User: The target is the chaperone protein HtpG from Pseudomonadota.

Target sequence: MLARLRETLKDRAKDVRVTSRLVDSPACLVVDDGEYSLQLARLLKAAGQKAPEVKPILEINPGHALVRKLSEAGERFDDYAHILFDQAMLAEGGLPDDPAAYVRRVNALLV

Starting nanobody, numbered sequentially along the chain: EVQLVESGGGLVQAGGSLRLSCVASGISYSLENVAWYRQPPGNERDWVATIGPKGTNYADSVKGRFTVSRDNAKNTLYLQMNSLEPEDTATYYCWDIEDDIWGQGTLVTVSS

Computed backbone of the complex, before any changes:
């Protein structure tokens, strides 16, 4: 699962790993020590300052039902993976890079 | 080709203990990212515990009673279950999250 997630999300995430602390959420985004937080990088960019582009690490919660559905996703795996990443971005106060794609993926799963 | 085999299940009285094993077979296999799940009769699979490289997490319903440990020399993950309750009755599965491999399960029955 993790290897497939890393391949699917290779352009968006630096790495994918199992979280040691989340119990309620399906995933979160973290950054390495010494890098800007995603929130700080966004604030610097909005203020017209230069900030390095930061690829976050996606940490997943194997205990969450949504993560368990990745094991059953089959041909929908890529859609689930991108939704999981976008939901983690929303939860930390950001926006998905492509909100229209996020909405389309969610809608496709609902029908 | 990696396979996971759970063992150690059985019938135990409430308040008792069992130790489950999850053995990985395969060349150069590592149990770095594994979870324990359980499926009570007639219900969906419930998460029990997760082992990652930086620590373990437990479901609230088992915290303080269940302990996960690892023996890397034997490629074996253990689930020590203490103070068992009838609600712990389920088929217990280990899940290798890295490669998305599930074991066959081992049945634990806790009688009152």
């Amino acid at each position: 699962m993790l290897a497939r997630l890393r391949e699917t999300l290779k352009d968006r995430a630096k790495d994918v790993r199992v979280t040691s602390r989340l119990v309620d959420s399906p995933a979160c985004l973290v950054v390495d020590d010494g890098e800007y937080s995603l929130q700080l990088a966004r604030l610097l960019k909005a203020a017209g300052q230069k900030a390095p582009e930061v690829k976050p690490i996606l940490e997943i919660n194997p205990g969450h039902a949504l993560v368990r559905k990745l094991s059953e996703a089959g041909e929908r795996f890529d859609d689930y993976a991108h939704i999981l990443f976008d939901q983690a971005m929303l939860a930390e106060g950001g926006l998905p890079d492509d909100p229209a794609a996020y909405v389309r993926r969610v809608n496709a799963l609902l029908v | 080709e990696v396979q996971l085999v759970e063992s150690g299940g059985g019938l135990v009285q409430a308040g008792g203990s069992l130790r489950l094993s999850c053995v990985a077979s395969g060349i150069s296999y590592s149990l770095e990212n594994v979870a324990w799940y359980r499926q009570p009769p007639g219900n969906e699979r419930d998460w029990v515990a997760t082992i990652g490289p930086k620590g373990t997490n437990y479901a609230d319903s088992v915290k303080g009673r269940f302990t996960v440990s690892r023996d890397n020399a034997k490629n074996t993950l253990y689930l020590q279950m203490n103070s068992l309750e009838p609600e712990d009755t389920a088929t217990y599965y280990c899940w290798d999250i890295e490669d998305d491999i599930w074991g066959q399960g081992t049945l634990v029955t806790v009688s009152s």

Model: Every structure and outcome here is computed, and none comes from a binding measurement.

User: Quick sanity check on the binder mutation N57Y: gain, loss, or wash?

Model: A predicted loss. In the starting binder, N57 in CDR2 rests against target S20 and hydrogen-bonds to its backbone. The tyrosine variant has no reliable pose, so its contacts are unknown, though the ring may be too bulky for this spot. The starting design remains the reference, the best design so far.

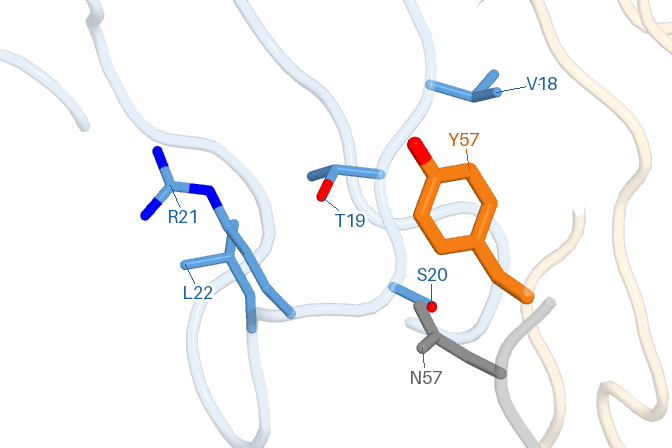
N57Y is shown with the old side chain in gray, the new one in orange, and target residues V18 through L22 in blue. The close-ups each come from a single predicted structure, whose polar contacts are dashed; the discussion ignores those that don't recur across predictions.

User: Which direction does binding move with D100I?

Model: Downward, in the prediction. Binder D100 in CDR3 touches target M1 and S71 and hydrogen-bonds to S71. Isoleucine's side chain cannot form that bond, which may be the cost, but the variant's placement is too uncertain to tell. The reference keeps D100.

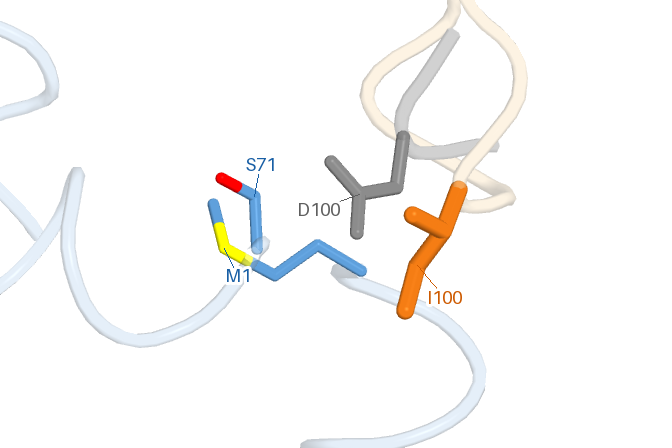
D100I is shown with target M1 and S71.

User: Does D100N strengthen or weaken the complex with the target?

Model: It is predicted to strengthen it. Binder N100 still touches target M1 and S71, and its hydrogen bond now goes to the S71 backbone. Binder W95 also gains contact with target V67 and S71, and binder W102 with target R68. Asparagine is about the size of aspartate but is neutral and can donate a hydrogen bond, which may let these residues settle against the target helix. D100N enters the reference.

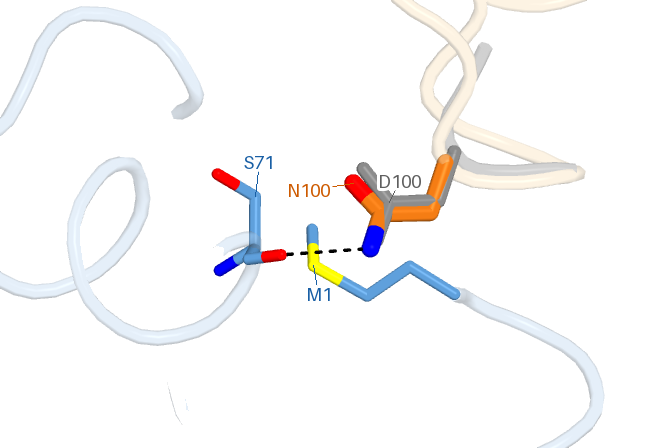
D100N is shown beside target M1 and S71.

User: Is N100W a gain, a loss, or a wash?

Model: A large predicted loss. Where N100 fits against target M1 and bonds to the S71 backbone, tryptophan leaves the binder without a dependable pose. Its large ring system plausibly cannot fit where the small amide does. N100 stays.

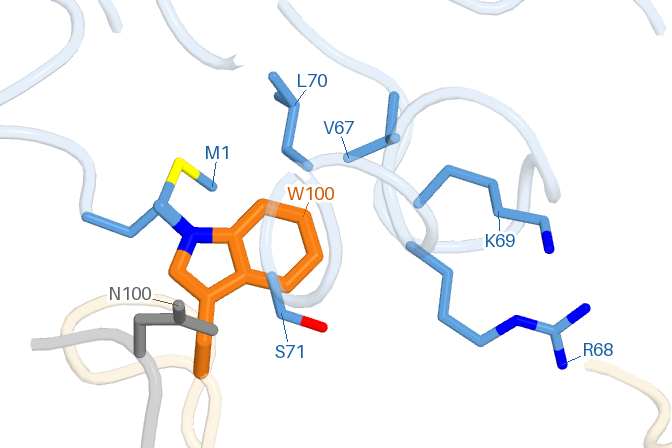
N100W is shown with target M1 and V67 through S71.

User: Which way does binding go with N100S?

Model: Sharply downward, as modelled, and again the complex cannot be placed with confidence. Serine is polar but shorter than asparagine, so it may fail to reach the backbone of target S71 while also touching M1. Being small and polar is apparently not enough, and the reference is unchanged.

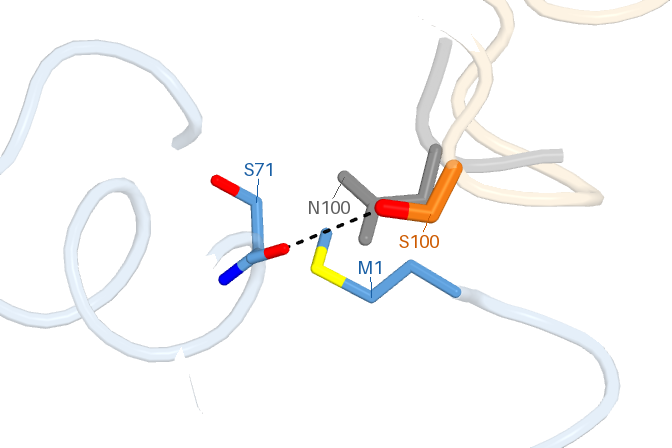
N100S is shown with target M1 and S71.

User: Does N57T make the complex stronger or weaker?

Model: Neither, by prediction. In the current reference, binder N57 only grazes target T19, S20 and R21, while threonine sits against S20. One compact polar residue seems able to stand in for another here, but with no clear benefit, the reference keeps N57.

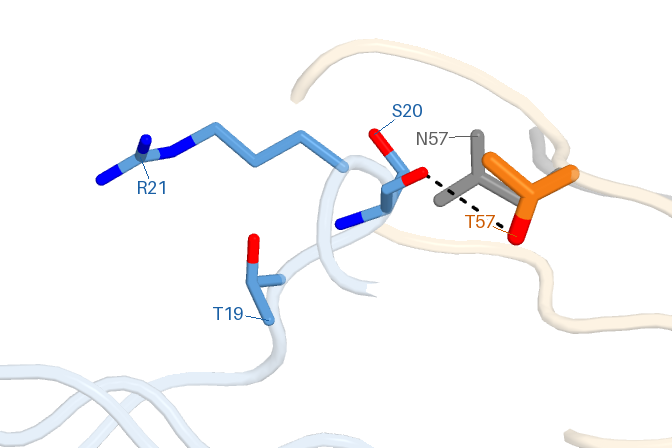
N57T is shown beside target T19, S20 and R21.

User: Quick check on G52A: gain, loss, or wash?

Model: A predicted gain. Binder G52 in CDR2 has no consistent contact with the target, whereas alanine lays its methyl group against V18 on a target strand. Binder T50 also picks up contact with target S20, and the backbone of binder G55 gains a hydrogen bond to it. The methyl probably fills a small hydrophobic gap and may steady the loop. G52A joins D100N in the reference.

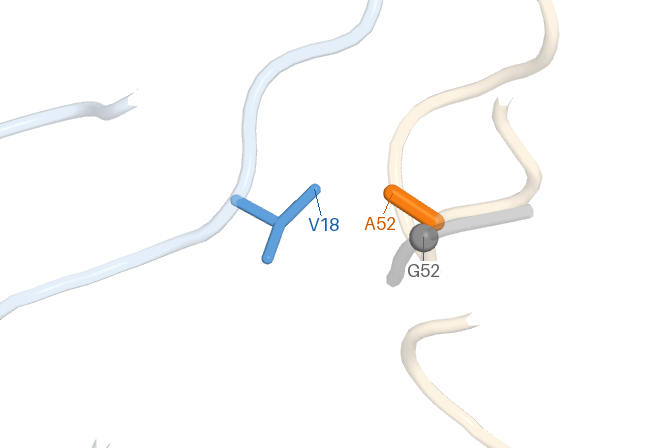
G52A is shown with target V18.

User: In which direction does G55A move binding?

Model: Nowhere; predicted binding stays about flat. Alanine touches target S20 in place of glycine's backbone hydrogen bond. Binder N33 gains contact with target L2, and binder I97 and E98 gain backbone hydrogen bonds to target L2 and A3, respectively. However, binder T50 and N57 lose their hold on target S20. The changes appear to cancel, and G55 stays.

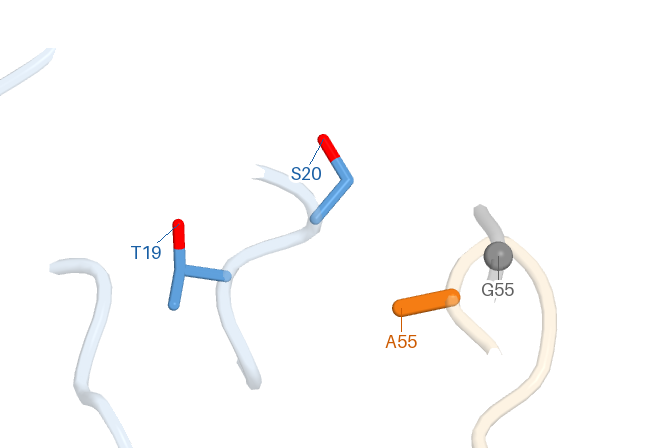
G55A is shown beside target T19 and S20.

User: Does N100R strengthen or weaken the complex?

Model: It weakens the predicted complex greatly. No trustworthy pose emerges to compare with N100's contacts at target M1 and S71. Arginine is long and charged, probably a poor match for a site that seems to suit a short amide. The reference retains N100.

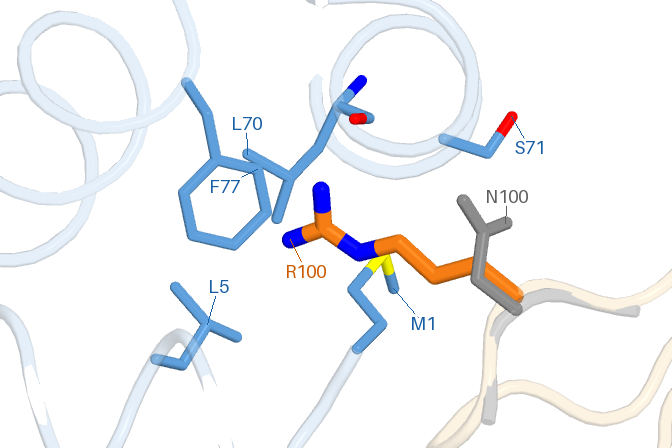
N100R is laid onto the earlier design's pose, with target M1, L5, L70, S71 and F77.

User: Is the step to P53D a gain, a loss, or a wash?

Model: A computed wash. Neither proline nor aspartate at this CDR2 position makes a lasting contact with the target, which may be why such a different side chain matters so little. P53 stays.

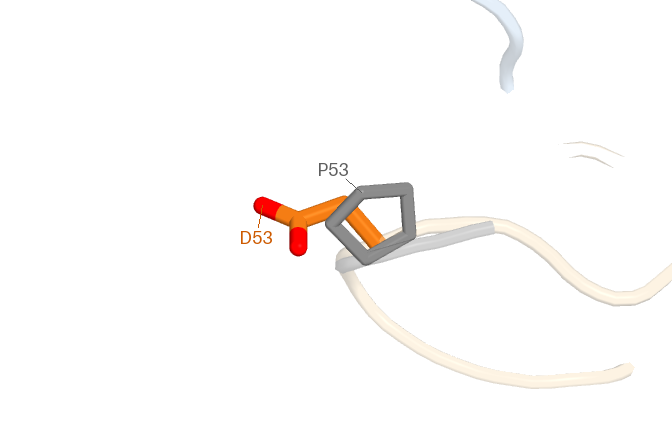
P53D is shown with no target residue close enough to be drawn.

User: Which direction does binding move with K54D?

Model: Upward, in the prediction. Binder K54 puts a positive charge close to target R17, which is also positive. Aspartate instead forms a salt bridge with target R21, lies against T19, and hydrogen-bonds to T19, S20 and the S20 backbone in the same target loop. Relief of repulsion and the new polar network probably both help, though this step cannot separate them. The reference now carries G52A/K54D/D100N.

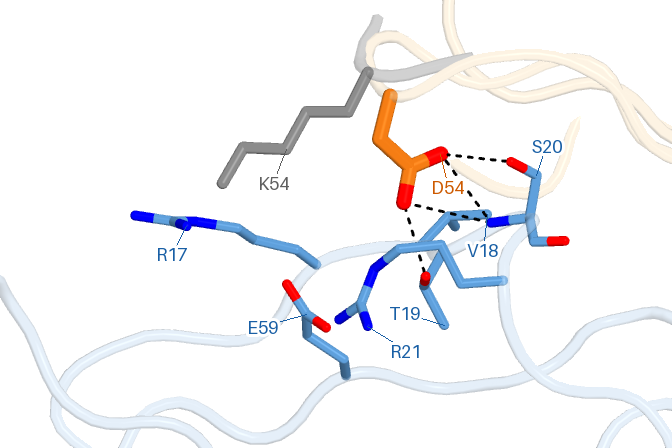
K54D is shown with target R17 through R21 and E59.

User: Does I97K tighten or loosen the complex?

Model: It is predicted to loosen it severely. Binder I97 in CDR3 nestles against target V18 and P62, both nonpolar. The lysine variant has no convincing pose, plausibly because burying a charge on that patch is costly. The reference keeps I97.

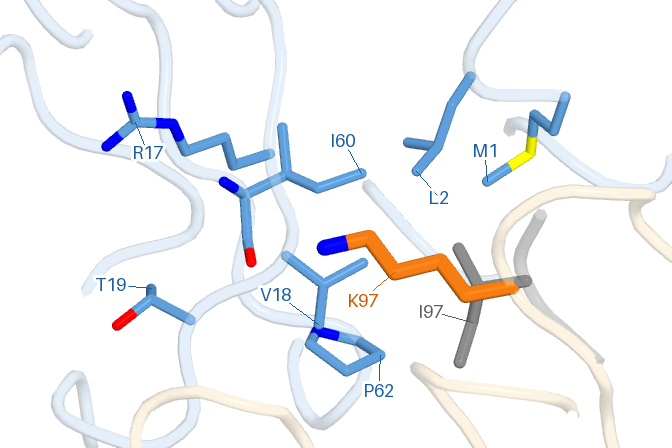
I97K is laid onto the earlier design's pose, with target residues including L2, V18, I60 and P62.

User: Sanity check on N33I: gain, loss, or wash?

Model: A wash, as modelled. Binder N33 in CDR1 touches target V18, and so does isoleucine, but binder A52 loses its own contact with that valine. The two binder positions may compete for one small surface. N33 stays.

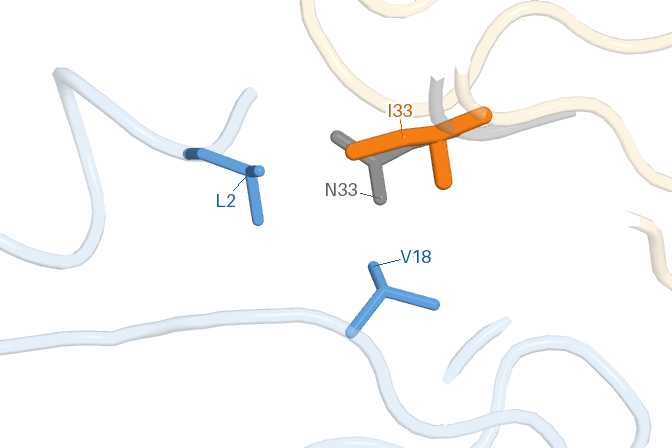
N33I is shown beside target L2 and V18.

User: Where does binding go with D99G?

Model: It is predicted to stay about level. Binder D99 in CDR3 only brushes target M1, and glycine does the same. The acidic side chain seems to add little to the interface, and the mutation is not carried forward.

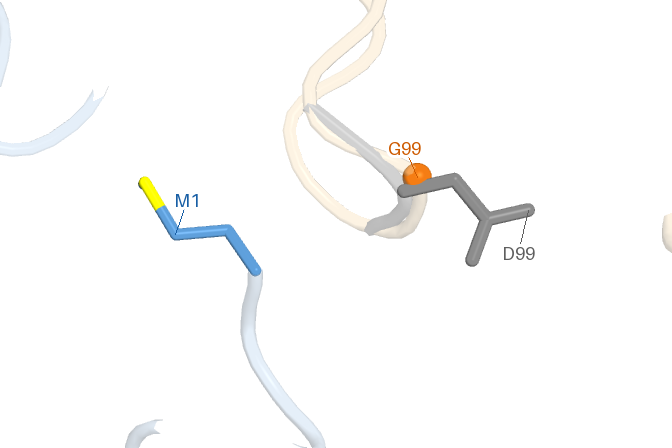
D99G is shown with target M1.

User: Does N33Y strengthen or weaken the complex?

Model: It does neither in the prediction. Tyrosine keeps asparagine's contact with target V18 and also reaches target L2, while binder A35 gains contact with target P62. As with isoleucine, though, binder A52 comes away from target V18, which may offset the additions. The reference keeps N33.

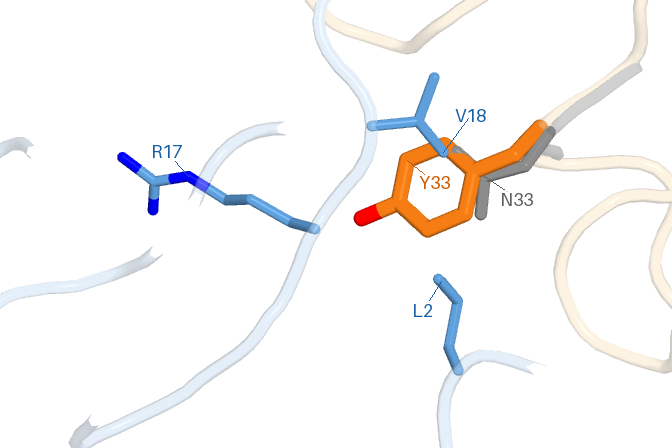
N33Y is shown with target L2, R17 and V18.

User: Gain, loss, or wash for G55R?

Model: A predicted loss. Arginine preserves the backbone hydrogen bond to target S20 and adds contact with target R21. However, binder D54 no longer rests against target T19 or bonds to the S20 backbone. A long, positive neighbor seems to disturb the aspartate's network, and it may also repel target R21. G55 stays.

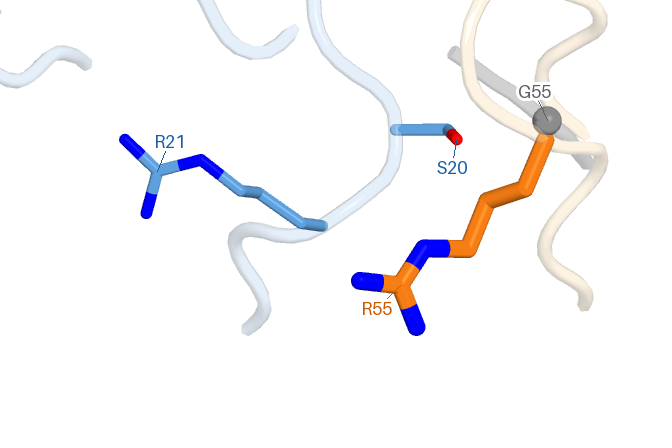
G55R is shown beside target S20 and R21.

User: Which way does D54E move binding?

Model: Downward, as computed. Glutamate keeps the hydrogen bonds to target T19 and the S20 backbone. It gives up the other bond to target S20, the close fit against T19 and the salt bridge with R21. Since the charge is the same, the extra methylene probably puts the carboxylate out of position. The reference keeps D54.

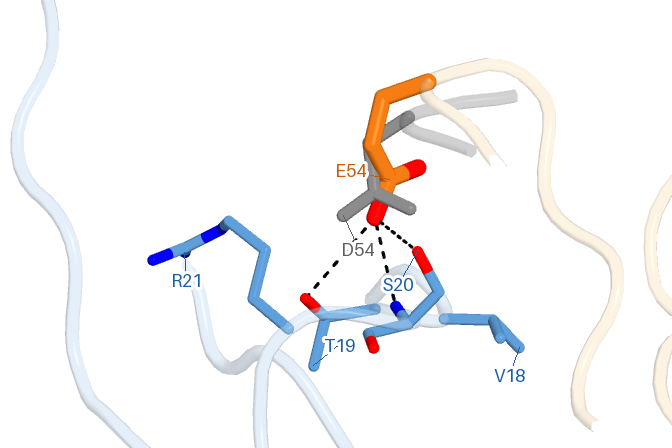
D54E is shown with target V18 through R21.

User: With K54D now in the reference, does N100R strengthen or weaken the complex?

Model: It again weakens predicted binding greatly. N100 holds its contacts with target M1 and S71 in the reference, while the arginine variant cannot be reliably positioned. The added bonds in CDR2 apparently do not make up for a mismatch in CDR3, so N100 stays.

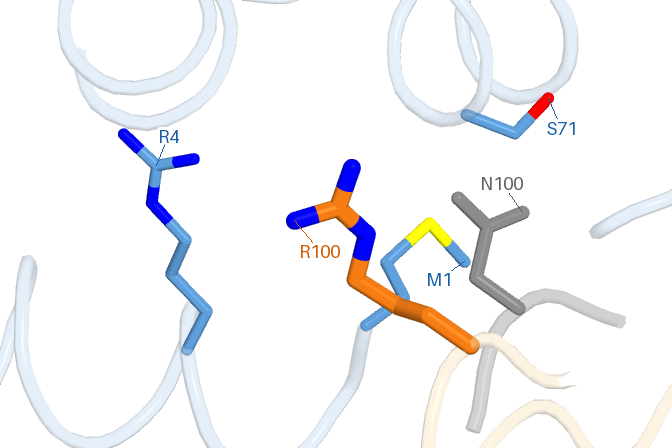
N100R is shown with target M1, R4 and S71.

User: Which design comes out best overall?

Model: The one carrying G52A/K54D/D100N. It is predicted to bind far better than the starting nanobody, with moderate confidence in the modelled interface.

Its sequence is: EVQLVESGGGLVQAGGSLRLSCVASGISYSLENVAWYRQPPGNERDWVATIAPDGTNYADSVKGRFTVSRDNAKNTLYLQMNSLEPEDTATYYCWDIEDNIWGQGTLVTVSS

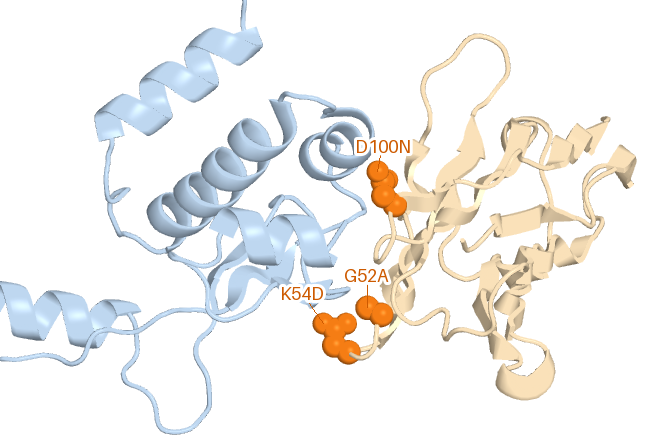
The whole final complex is shown with the target in pale blue, the binder in pale orange, and the G52A/K54D/D100N side chains as orange spheres.

User: What does this target want from a binder?

Model: At the target's T19 to R21 loop, the predictions favor short side chains with well-placed polar groups. Aspartate at binder position 54 does better than either lysine or glutamate, suggesting that both charge and reach count. Around it, they favor alanine at 52 to cover target V18, glycine or alanine at 55, and asparagine or threonine at 57.

In CDR3, they favor keeping hydrophobic I97 against target V18 and P62, and asparagine at binder position 100 against target M1 and S71. Binder W95 and W102 lie along the target helix bearing R68 and S71, while binder E98 pairs its backbone with target M1 and L2 and forms a salt bridge with target R6. Binder Y37, W47 and T50 meet the target loop at P62 and G63. These six binder residues are never mutated, so their importance is inferred from contacts alone.

The substitutions tried at binder positions 33, 53 and 99 make little predicted difference. The changes to avoid, according to the predictions, are a positive charge at 54, 55 or 97, a bulky ring at 57, and isoleucine, serine, tryptophan or arginine at 100.